# Reading a nanobody interface on a TfoX N-terminal domain protein

The starting design is a nanobody modelled against a TfoX N-terminal domain-containing protein from Pseudomonadota. None of these binders has been made or assayed, so all structures and binding effects are predictions.

Target sequence, possibly one domain of the protein: MVKPVDPFALHACELLSGVGPCVARRMFGGWGISTDGMNIAIIAWDTLFLKTNTDTEARWLAAGGRPFVYEAKGKAMKLNYFTPPDEALESPALMLPWARLALEAAVAARKPKRRTRR

Starting nanobody: QVQLQESGGGLVQPGGSLRLSCAASGFILNDYRMYWVRQAPEKGLEWVSTIDKGSDRTYYKDSVKGRFTVSRDNAKNTLYLQMNSLKPEDAAQYYCARNSGGGGSFSGDYYRGQGTQVTVSS

Predicted structure:
């Protein structure tokens, strides 16, 4: 029997598709979801977390989002990924505002090159 | 051992209905989020529906919303997919699935059965 791709990863890729085609890749402890080569979400513990940054974090918190936290070497480690509101899971249309914020955070995370080296 | 066995597929005309069953053994169905996925020839695996553990919250791919209903019968430990108003694009091998989940497993293997074929012909 061929092992299937995580069905929740397939579900999440469809939810996030408003910002472009999404690809899920297996990673340690879960799945990473990318579009156009940029990571915008992760899945762990059957839970979807979308990429954030300091500029957008307040909006995620105000919507009741919870941060991705995992234990490594006895310590809690927090990443800049938050759960979307529950209603966003109902459709790609309801997910789209949050997927756009995740893409914005992913774009902002790229290293600048020529502008910073003048 | 965790096992899933799909049944109820067959040949129907467009507009027809089928009810798929997924008999689960080796685990309590209601303790896990369950999925229906499908695969047409020469296409990738496609998500169809999700039902949350311990609740009636359900999710559907947009193209099947309003036509398909996922449900479970905890007494029979069986998951169902009621498919109405079937279209030719719904023809596929259908699988029910459960993640390998439990405790500390985050991205383990997924369990699914052998699938059941749905054919829609005009």
């Amino acid at each position: 029997m061929v092992k299937p791709v995580d069905p929740f990863a397939l579900h999440a890729c469809e939810l996030l598709s408003g910002v472009g085609p999404c690809v899920a890749r297996r990673m340690f402890g879960g799945w990473g979801i990318s579009t156009d080569g940029m990571n915008i979400a992760i899945i762990a513990w059957d839970t979807l977390f979308l990429k954030t940054n300091t500029d957008t974090e307040a909006r995620w918190l105000a919507a009741g989002g919870r941060p991705f936290v995992y234990e490594a070497k006895g310590k809690a480690m927090k990443l800049n990924y938050f759960t979307p509101p529950d209603e966003a899971l109902e459709s790609p249309a309801l997910m789209l505002p949050w997927a756009r914020l995740a893409l914005e955070a992913a774009v902002a995370a790229r290293k600048p090159k020529r502008r910073t080296r003048r | 051992q965790v096992q899933l066995q799909e049944s109820g597929g067959g040949l129907v005309q467009p507009g027809g209905s089928l009810r798929l069953s997924c008999a689960a053994s080796g685990f309590i169905l209601n303790d896990y989020r369950m999925y229906w996925v499908r695969q047409a020839p020469e296409k990738g695996l496609e998500w169809v529906s999700t039902i949350d553990k311990g609740s009636d919250r359900t999710y559907y791919k947009d193209s099947v919303k309003g036509r398909f209903t996922v449900s479970r019968d905890n007494a029979k430990n069986t998951l169902y997919l009621q498919m109405n108003s079937l279209k030719p694009e719904d023809a596929a091998q259908y699988y029910c699935a459960r993640n390998s989940g439990g405790g500390g497993s985050f991205s383990g293997d997924y369990y699914r059965g052998q699938g059941t074929q749905v054919t829609v012909s005009s």

Numbering runs sequentially along each chain and follows no antibody scheme. The nanobody uses its framework as well as its binding loops, the CDRs. Its Tyr35, Leu45, Trp47, Thr50 and Lys61 lie along a target helix bearing Pro7, Phe8, Leu10, His11 and Glu14, and its Tyr59 reaches from that helix to target Leu89 and Glu90. Binder Arg33 and Asn99 both hydrogen-bond to Asp46 in a target loop. Farther along CDR3, Phe106 rests against target Gly29 and Trp45, while Asp109 and Tyr110 meet the target's N-terminal segment.

Each variant is compared with the parent sequence, meaning the best design up to that point.

## G108S

G108S is expected to make little difference and is not kept. In CDR3, Gly108 only brushes target Arg26, and serine adds equally faint contacts with target Lys3 and Pro4. Meanwhile, binder Tyr110 loses its packing against target Asp6. The position seems to accept a small side chain without getting much use from it.

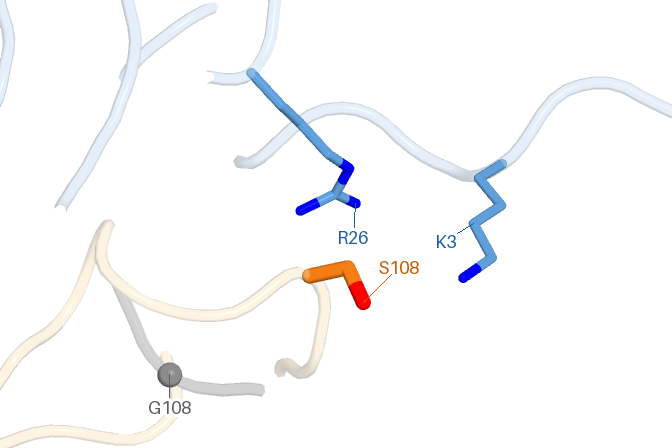
G108S near target Lys3 and Arg26, with the old binder laid onto the new pose, the old side chain gray, the new one orange and target residues blue. Only one of the repeated predictions is pictured each time, with dashes for its possible hydrogen bonds; the text follows the consensus of the predictions, so the two can differ.

## Y59R

Y59R is expected to hurt, so tyrosine stays. This CDR2 residue lies against target His11, Leu89 and Glu90. Arginine could in principle pair with the glutamate, but the variant cannot be placed reliably on the target. A reasonable inference is that a flexible, charged chain replaces the broad aromatic surface poorly.

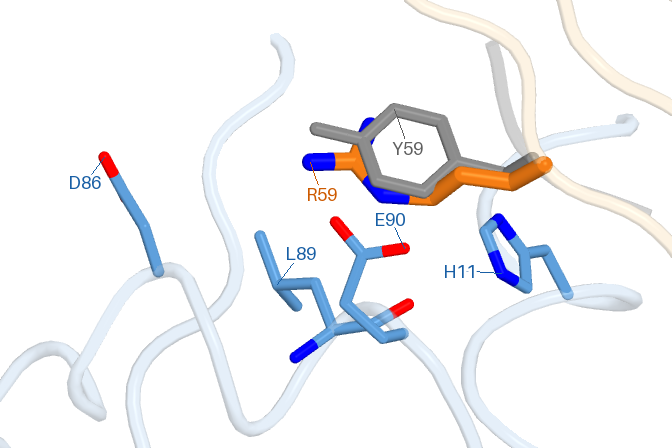
Y59R with target His11, Asp86, Leu89 and Glu90.

## R33E

The charge reversal R33E is expected to hurt badly and is dropped. In the parent sequence, Arg33 of CDR1 leans on target Asp46 and hydrogen-bonds to its backbone. The variant's pose is too uncertain to read, but glutamate cannot donate that bond from its side chain, and it would probably repel the aspartate.

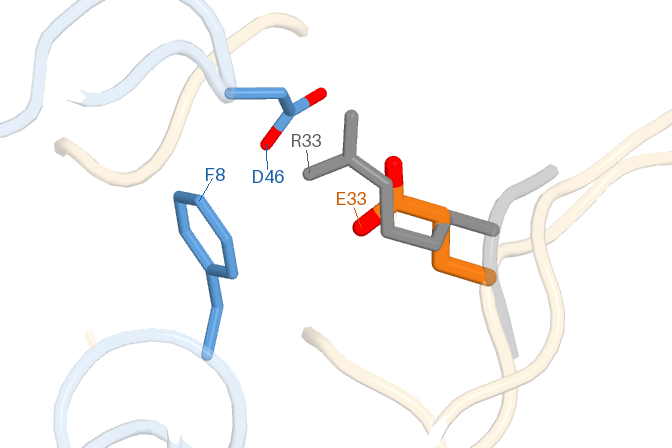
R33E beside target Phe8 and Asp46.

## A97L

A97L is expected to hurt a great deal, and alanine is retained. Ala97 sits at the base of CDR3, just grazing target Pro7. No dependable pose emerges with leucine. A light contact need not mean spare room, and the larger side chain may crowd either the proline or the nanobody's own residues.

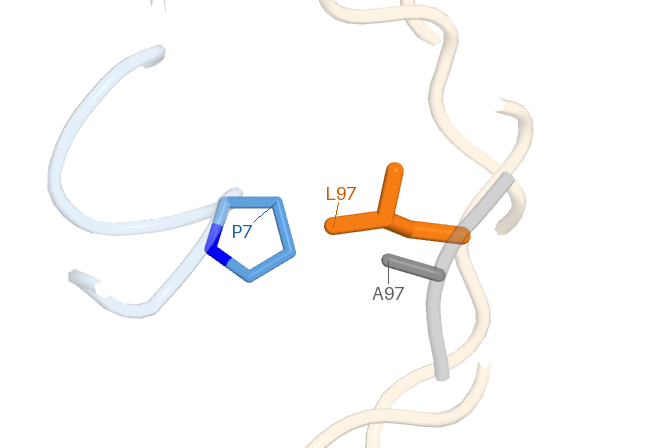
A97L next to target Pro7.

## Y35R

Placing arginine here in CDR1, Y35R, is expected to hurt severely, leaving the parent sequence unchanged. Tyr35 contacts target Pro7 and Phe8, a nonpolar patch at the start of the helix. The variant's binding geometry is unresolved, though a long, charged side chain would plausibly be costly to bury against those rings.

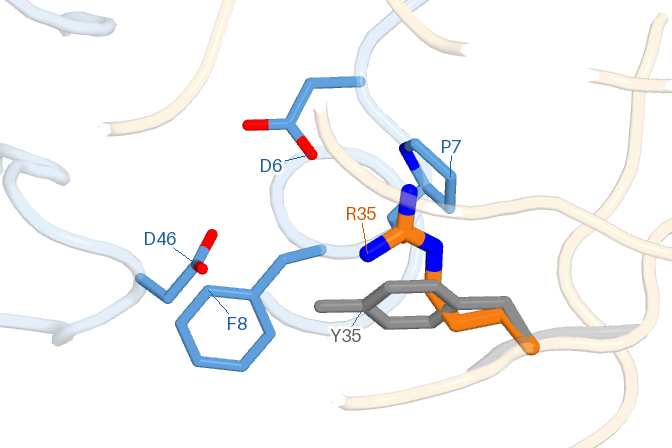
Y35R laid onto the earlier design's pose, with target Asp6, Pro7, Phe8 and Asp46.

## Y59N

Y59N is expected to hurt greatly and is discarded. Whereas tyrosine spans target His11, Leu89 and Glu90, asparagine yields no trustworthy arrangement and is probably too short to cover that surface. Both a long and a short polar replacement fare poorly, which suggests that the ring itself matters.

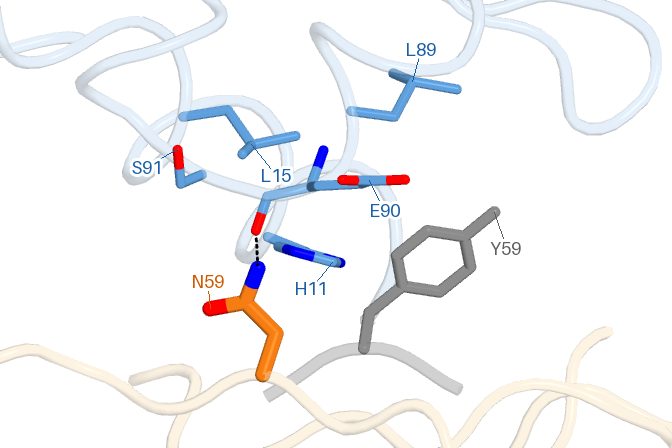
Y59N among target His11, Leu15, Leu89, Glu90 and Ser91.

## R57N

R57N is expected neither to help nor to hurt, so arginine remains. Arg57 in CDR2 makes only glancing contact with target Asp86, and asparagine has no consistent partner. In this parent sequence there appears to be little to lose.

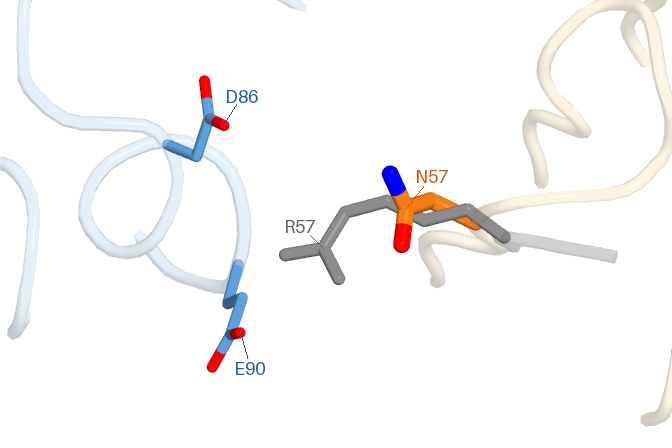
R57N near target Asp86 and Glu90.

## N99S

N99S is expected to help, and this variant becomes the parent sequence. Asn99 in CDR3 hydrogen-bonds to target Asp46, whereas serine hardly reaches it. The neighbors take over: binder Ser100 gains a hydrogen bond to Asp46, as does the backbone of Gly101. Binder Asp62 also comes against target Pro92. The shorter side chain may let the loop settle more favorably, so judging a mutation by its own contacts alone can mislead.

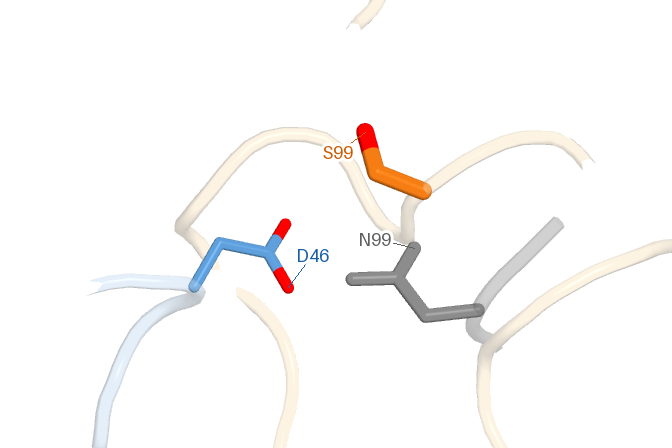
N99S beside target Asp46.

## I28T

I28T is expected to help and is carried forward with N99S. Neither isoleucine nor threonine at this CDR1 position keeps in contact with the target, and the contact between binder Asp62 and target Pro92 disappears. The contacts do not explain the gain.

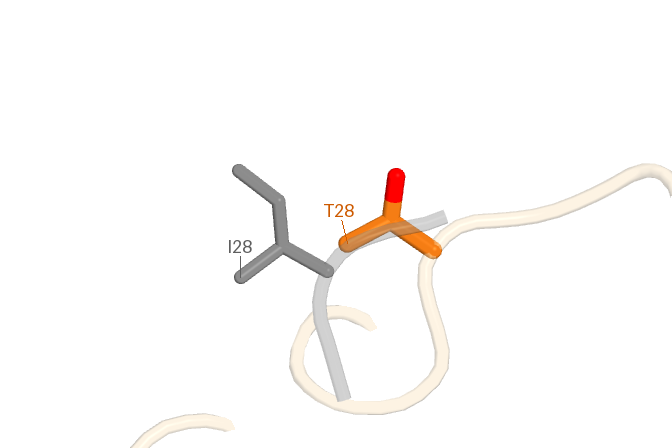
I28T, with no target residue close enough to draw.

## G103P

Introducing proline with G103P is expected to hurt, and glycine stays. Neither residue makes a lasting target contact from this part of CDR3. Elsewhere, binder Leu45 gains contact with target Pro4, while binder Arg57 loses a salt bridge to target Glu90 that the current parent sequence has. Proline restricts the backbone far more than glycine does, so it may reshape the loop and shift how the nanobody sits.

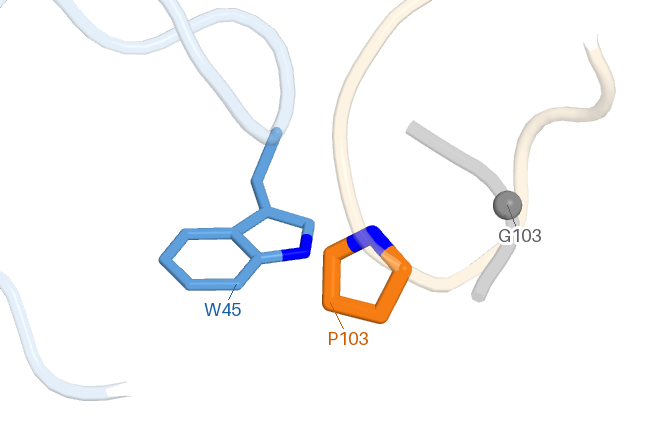
G103P with target Trp45.

## F106I

F106I is expected to leave binding about the same and is not adopted. In the current parent sequence, Phe106 of CDR3 lies against target Gly29, Ala44 and Phe68. Isoleucine keeps Gly29 and Ala44 and trades Phe68 for Trp45. This largely nonpolar patch apparently accepts either shape.

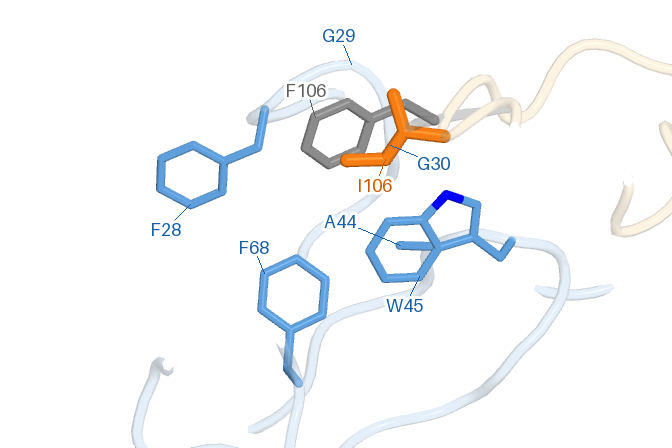
F106I among target Phe28, Gly29, Gly30, Ala44, Trp45 and Phe68.

## F106Q

No real change is expected from F106Q, and phenylalanine is retained. Glutamine gives up the contacts with target Gly29, Ala44 and Phe68 and forms no stable replacements. That this costs so little suggests that the patch contributes less than its snug appearance implies.

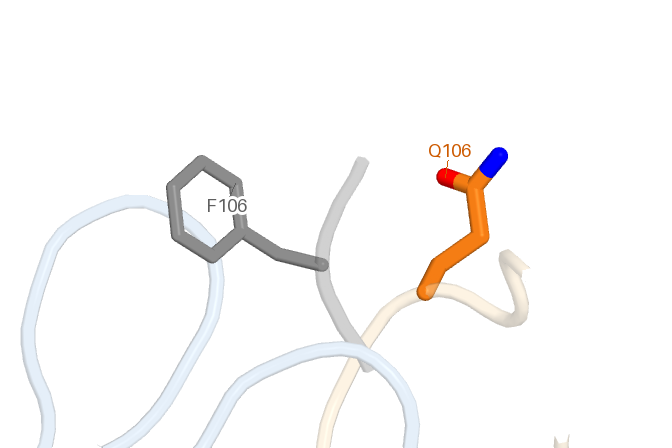
F106Q, with the old binder laid onto the new pose and no target residue near enough to draw.

## R33S

R33S is expected to hurt and is set aside. Binder Arg33 here touches target Phe8 and hydrogen-bonds to the backbone of target Asp46, while serine holds on to neither. Serine is uncharged, so repulsion cannot be the whole story at this position. Losing arginine's own interactions seems costly in itself.

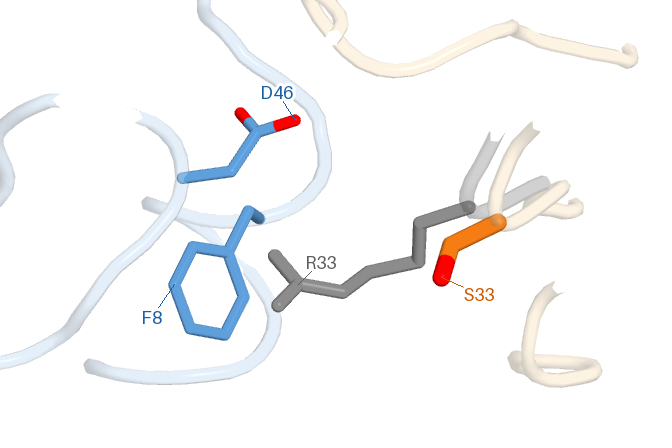
R33S near target Phe8 and Asp46.

## S99F

The mutation S99F is expected to hurt sharply, so serine stays. Binder Ser99 only skims target Asp46, and with phenylalanine the complex cannot be modelled with confidence. Serine ranks above asparagine and far above phenylalanine, a pattern consistent with a cramped, polar site.

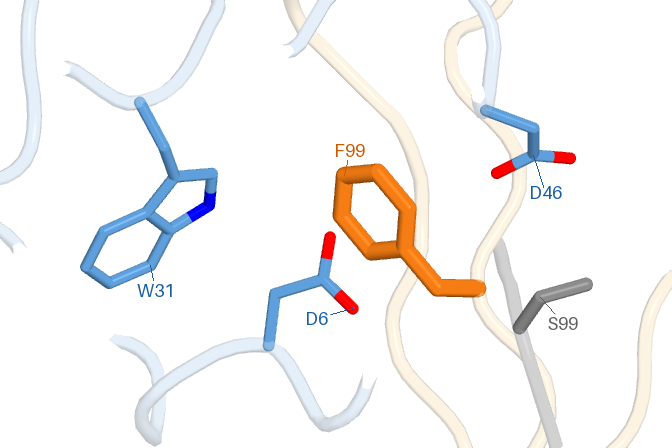
S99F with target Asp6, Trp31 and Asp46.

## Y35A

Y35A is expected to help and joins I28T/N99S in the parent sequence. Alanine keeps tyrosine's contact with target Pro7 but gives up Phe8. The gains lie elsewhere: binder Arg57 forms a salt bridge with target Asp86, binder Lys61 settles against target Glu14, and binder Lys65 hydrogen-bonds to the backbone of target Glu90. Removing bulk may let the nanobody seat better, which would also fit the poor result with arginine at this position.

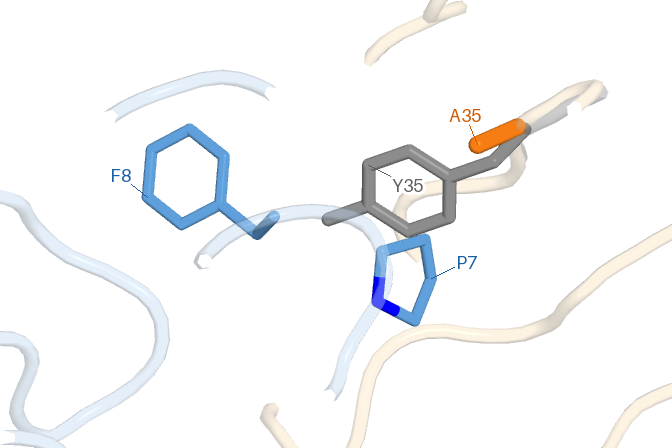
Y35A beside target Pro7 and Phe8.

## R33Q

R33Q is expected to hurt heavily and is not kept. Binder Arg33 now contacts target Phe8 and Asp46, holding the latter by both a backbone hydrogen bond and a salt bridge. Glutamine retains only the Phe8 contact. The losses also spread: binder Arg57 loses its salt bridge to target Glu90, and binder Phe106 parts from target Gly29 and Trp45. A fairly long polar side chain seems insufficient without arginine's charged tip.

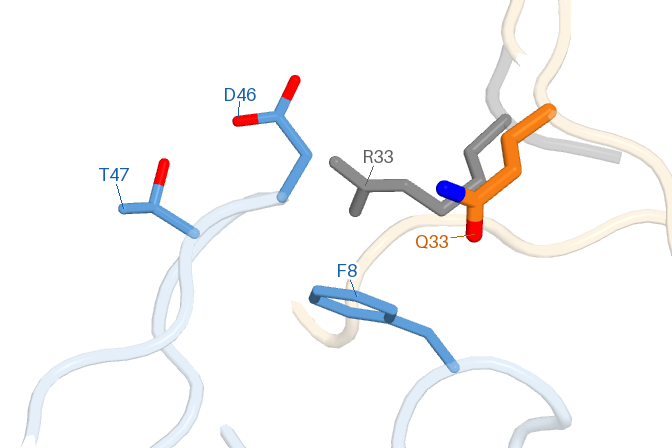
R33Q with target Phe8, Asp46 and Thr47.

## The final design and what the target wants

The best design is I28T/Y35A/N99S. Together these mutations are expected to help greatly relative to the start, and the interface is predicted with confidence.

Final nanobody: QVQLQESGGGLVQPGGSLRLSCAASGFTLNDYRMAWVRQAPEKGLEWVSTIDKGSDRTYYKDSVKGRFTVSRDNAKNTLYLQMNSLKPEDAAQYYCARSSGGGGSFSGDYYRGQGTQVTVSS

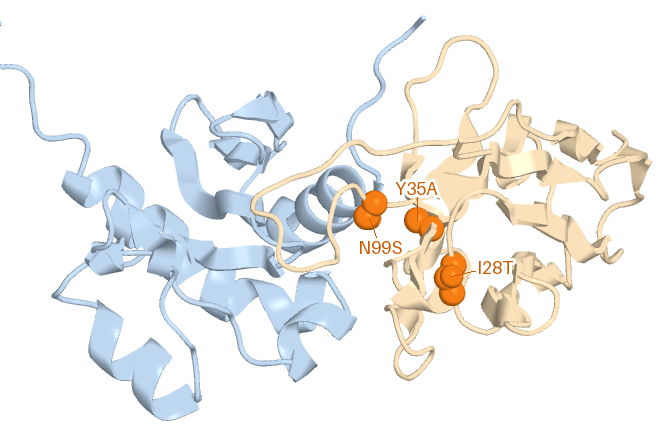
The whole final complex, with the target pale blue, the binder pale orange and the side chains that differ from the start as orange spheres.

The predictions favor arginine at binder position 33, reaching target Asp46, and tyrosine at 59, spanning target His11, Leu89 and Glu90. Every replacement tried at either position is expected to hurt. In the final model, binder Leu45, Trp47, Thr50 and Lys61 also line the target helix, and binder Tyr110 holds the N-terminal segment, though no variant tests them. Binder Arg57 pairs with target Asp86 and Glu90, but its only mutation, in an earlier parent sequence, is neutral.

Near the start of the target helix, the predictions favor small side chains: alanine at binder positions 35 and 97 against target Pro7, and serine at 99, which in the final model joins Ser100 in hydrogen-bonding to target Asp6. Threonine is preferred at binder position 28 for no evident contact reason, while 106 and 108 tolerate the substitutions tried. The changes to avoid, on these predictions, are bulk at binder positions 35, 97 and 99, proline at 103, and the loss of Arg33 or the Tyr59 ring.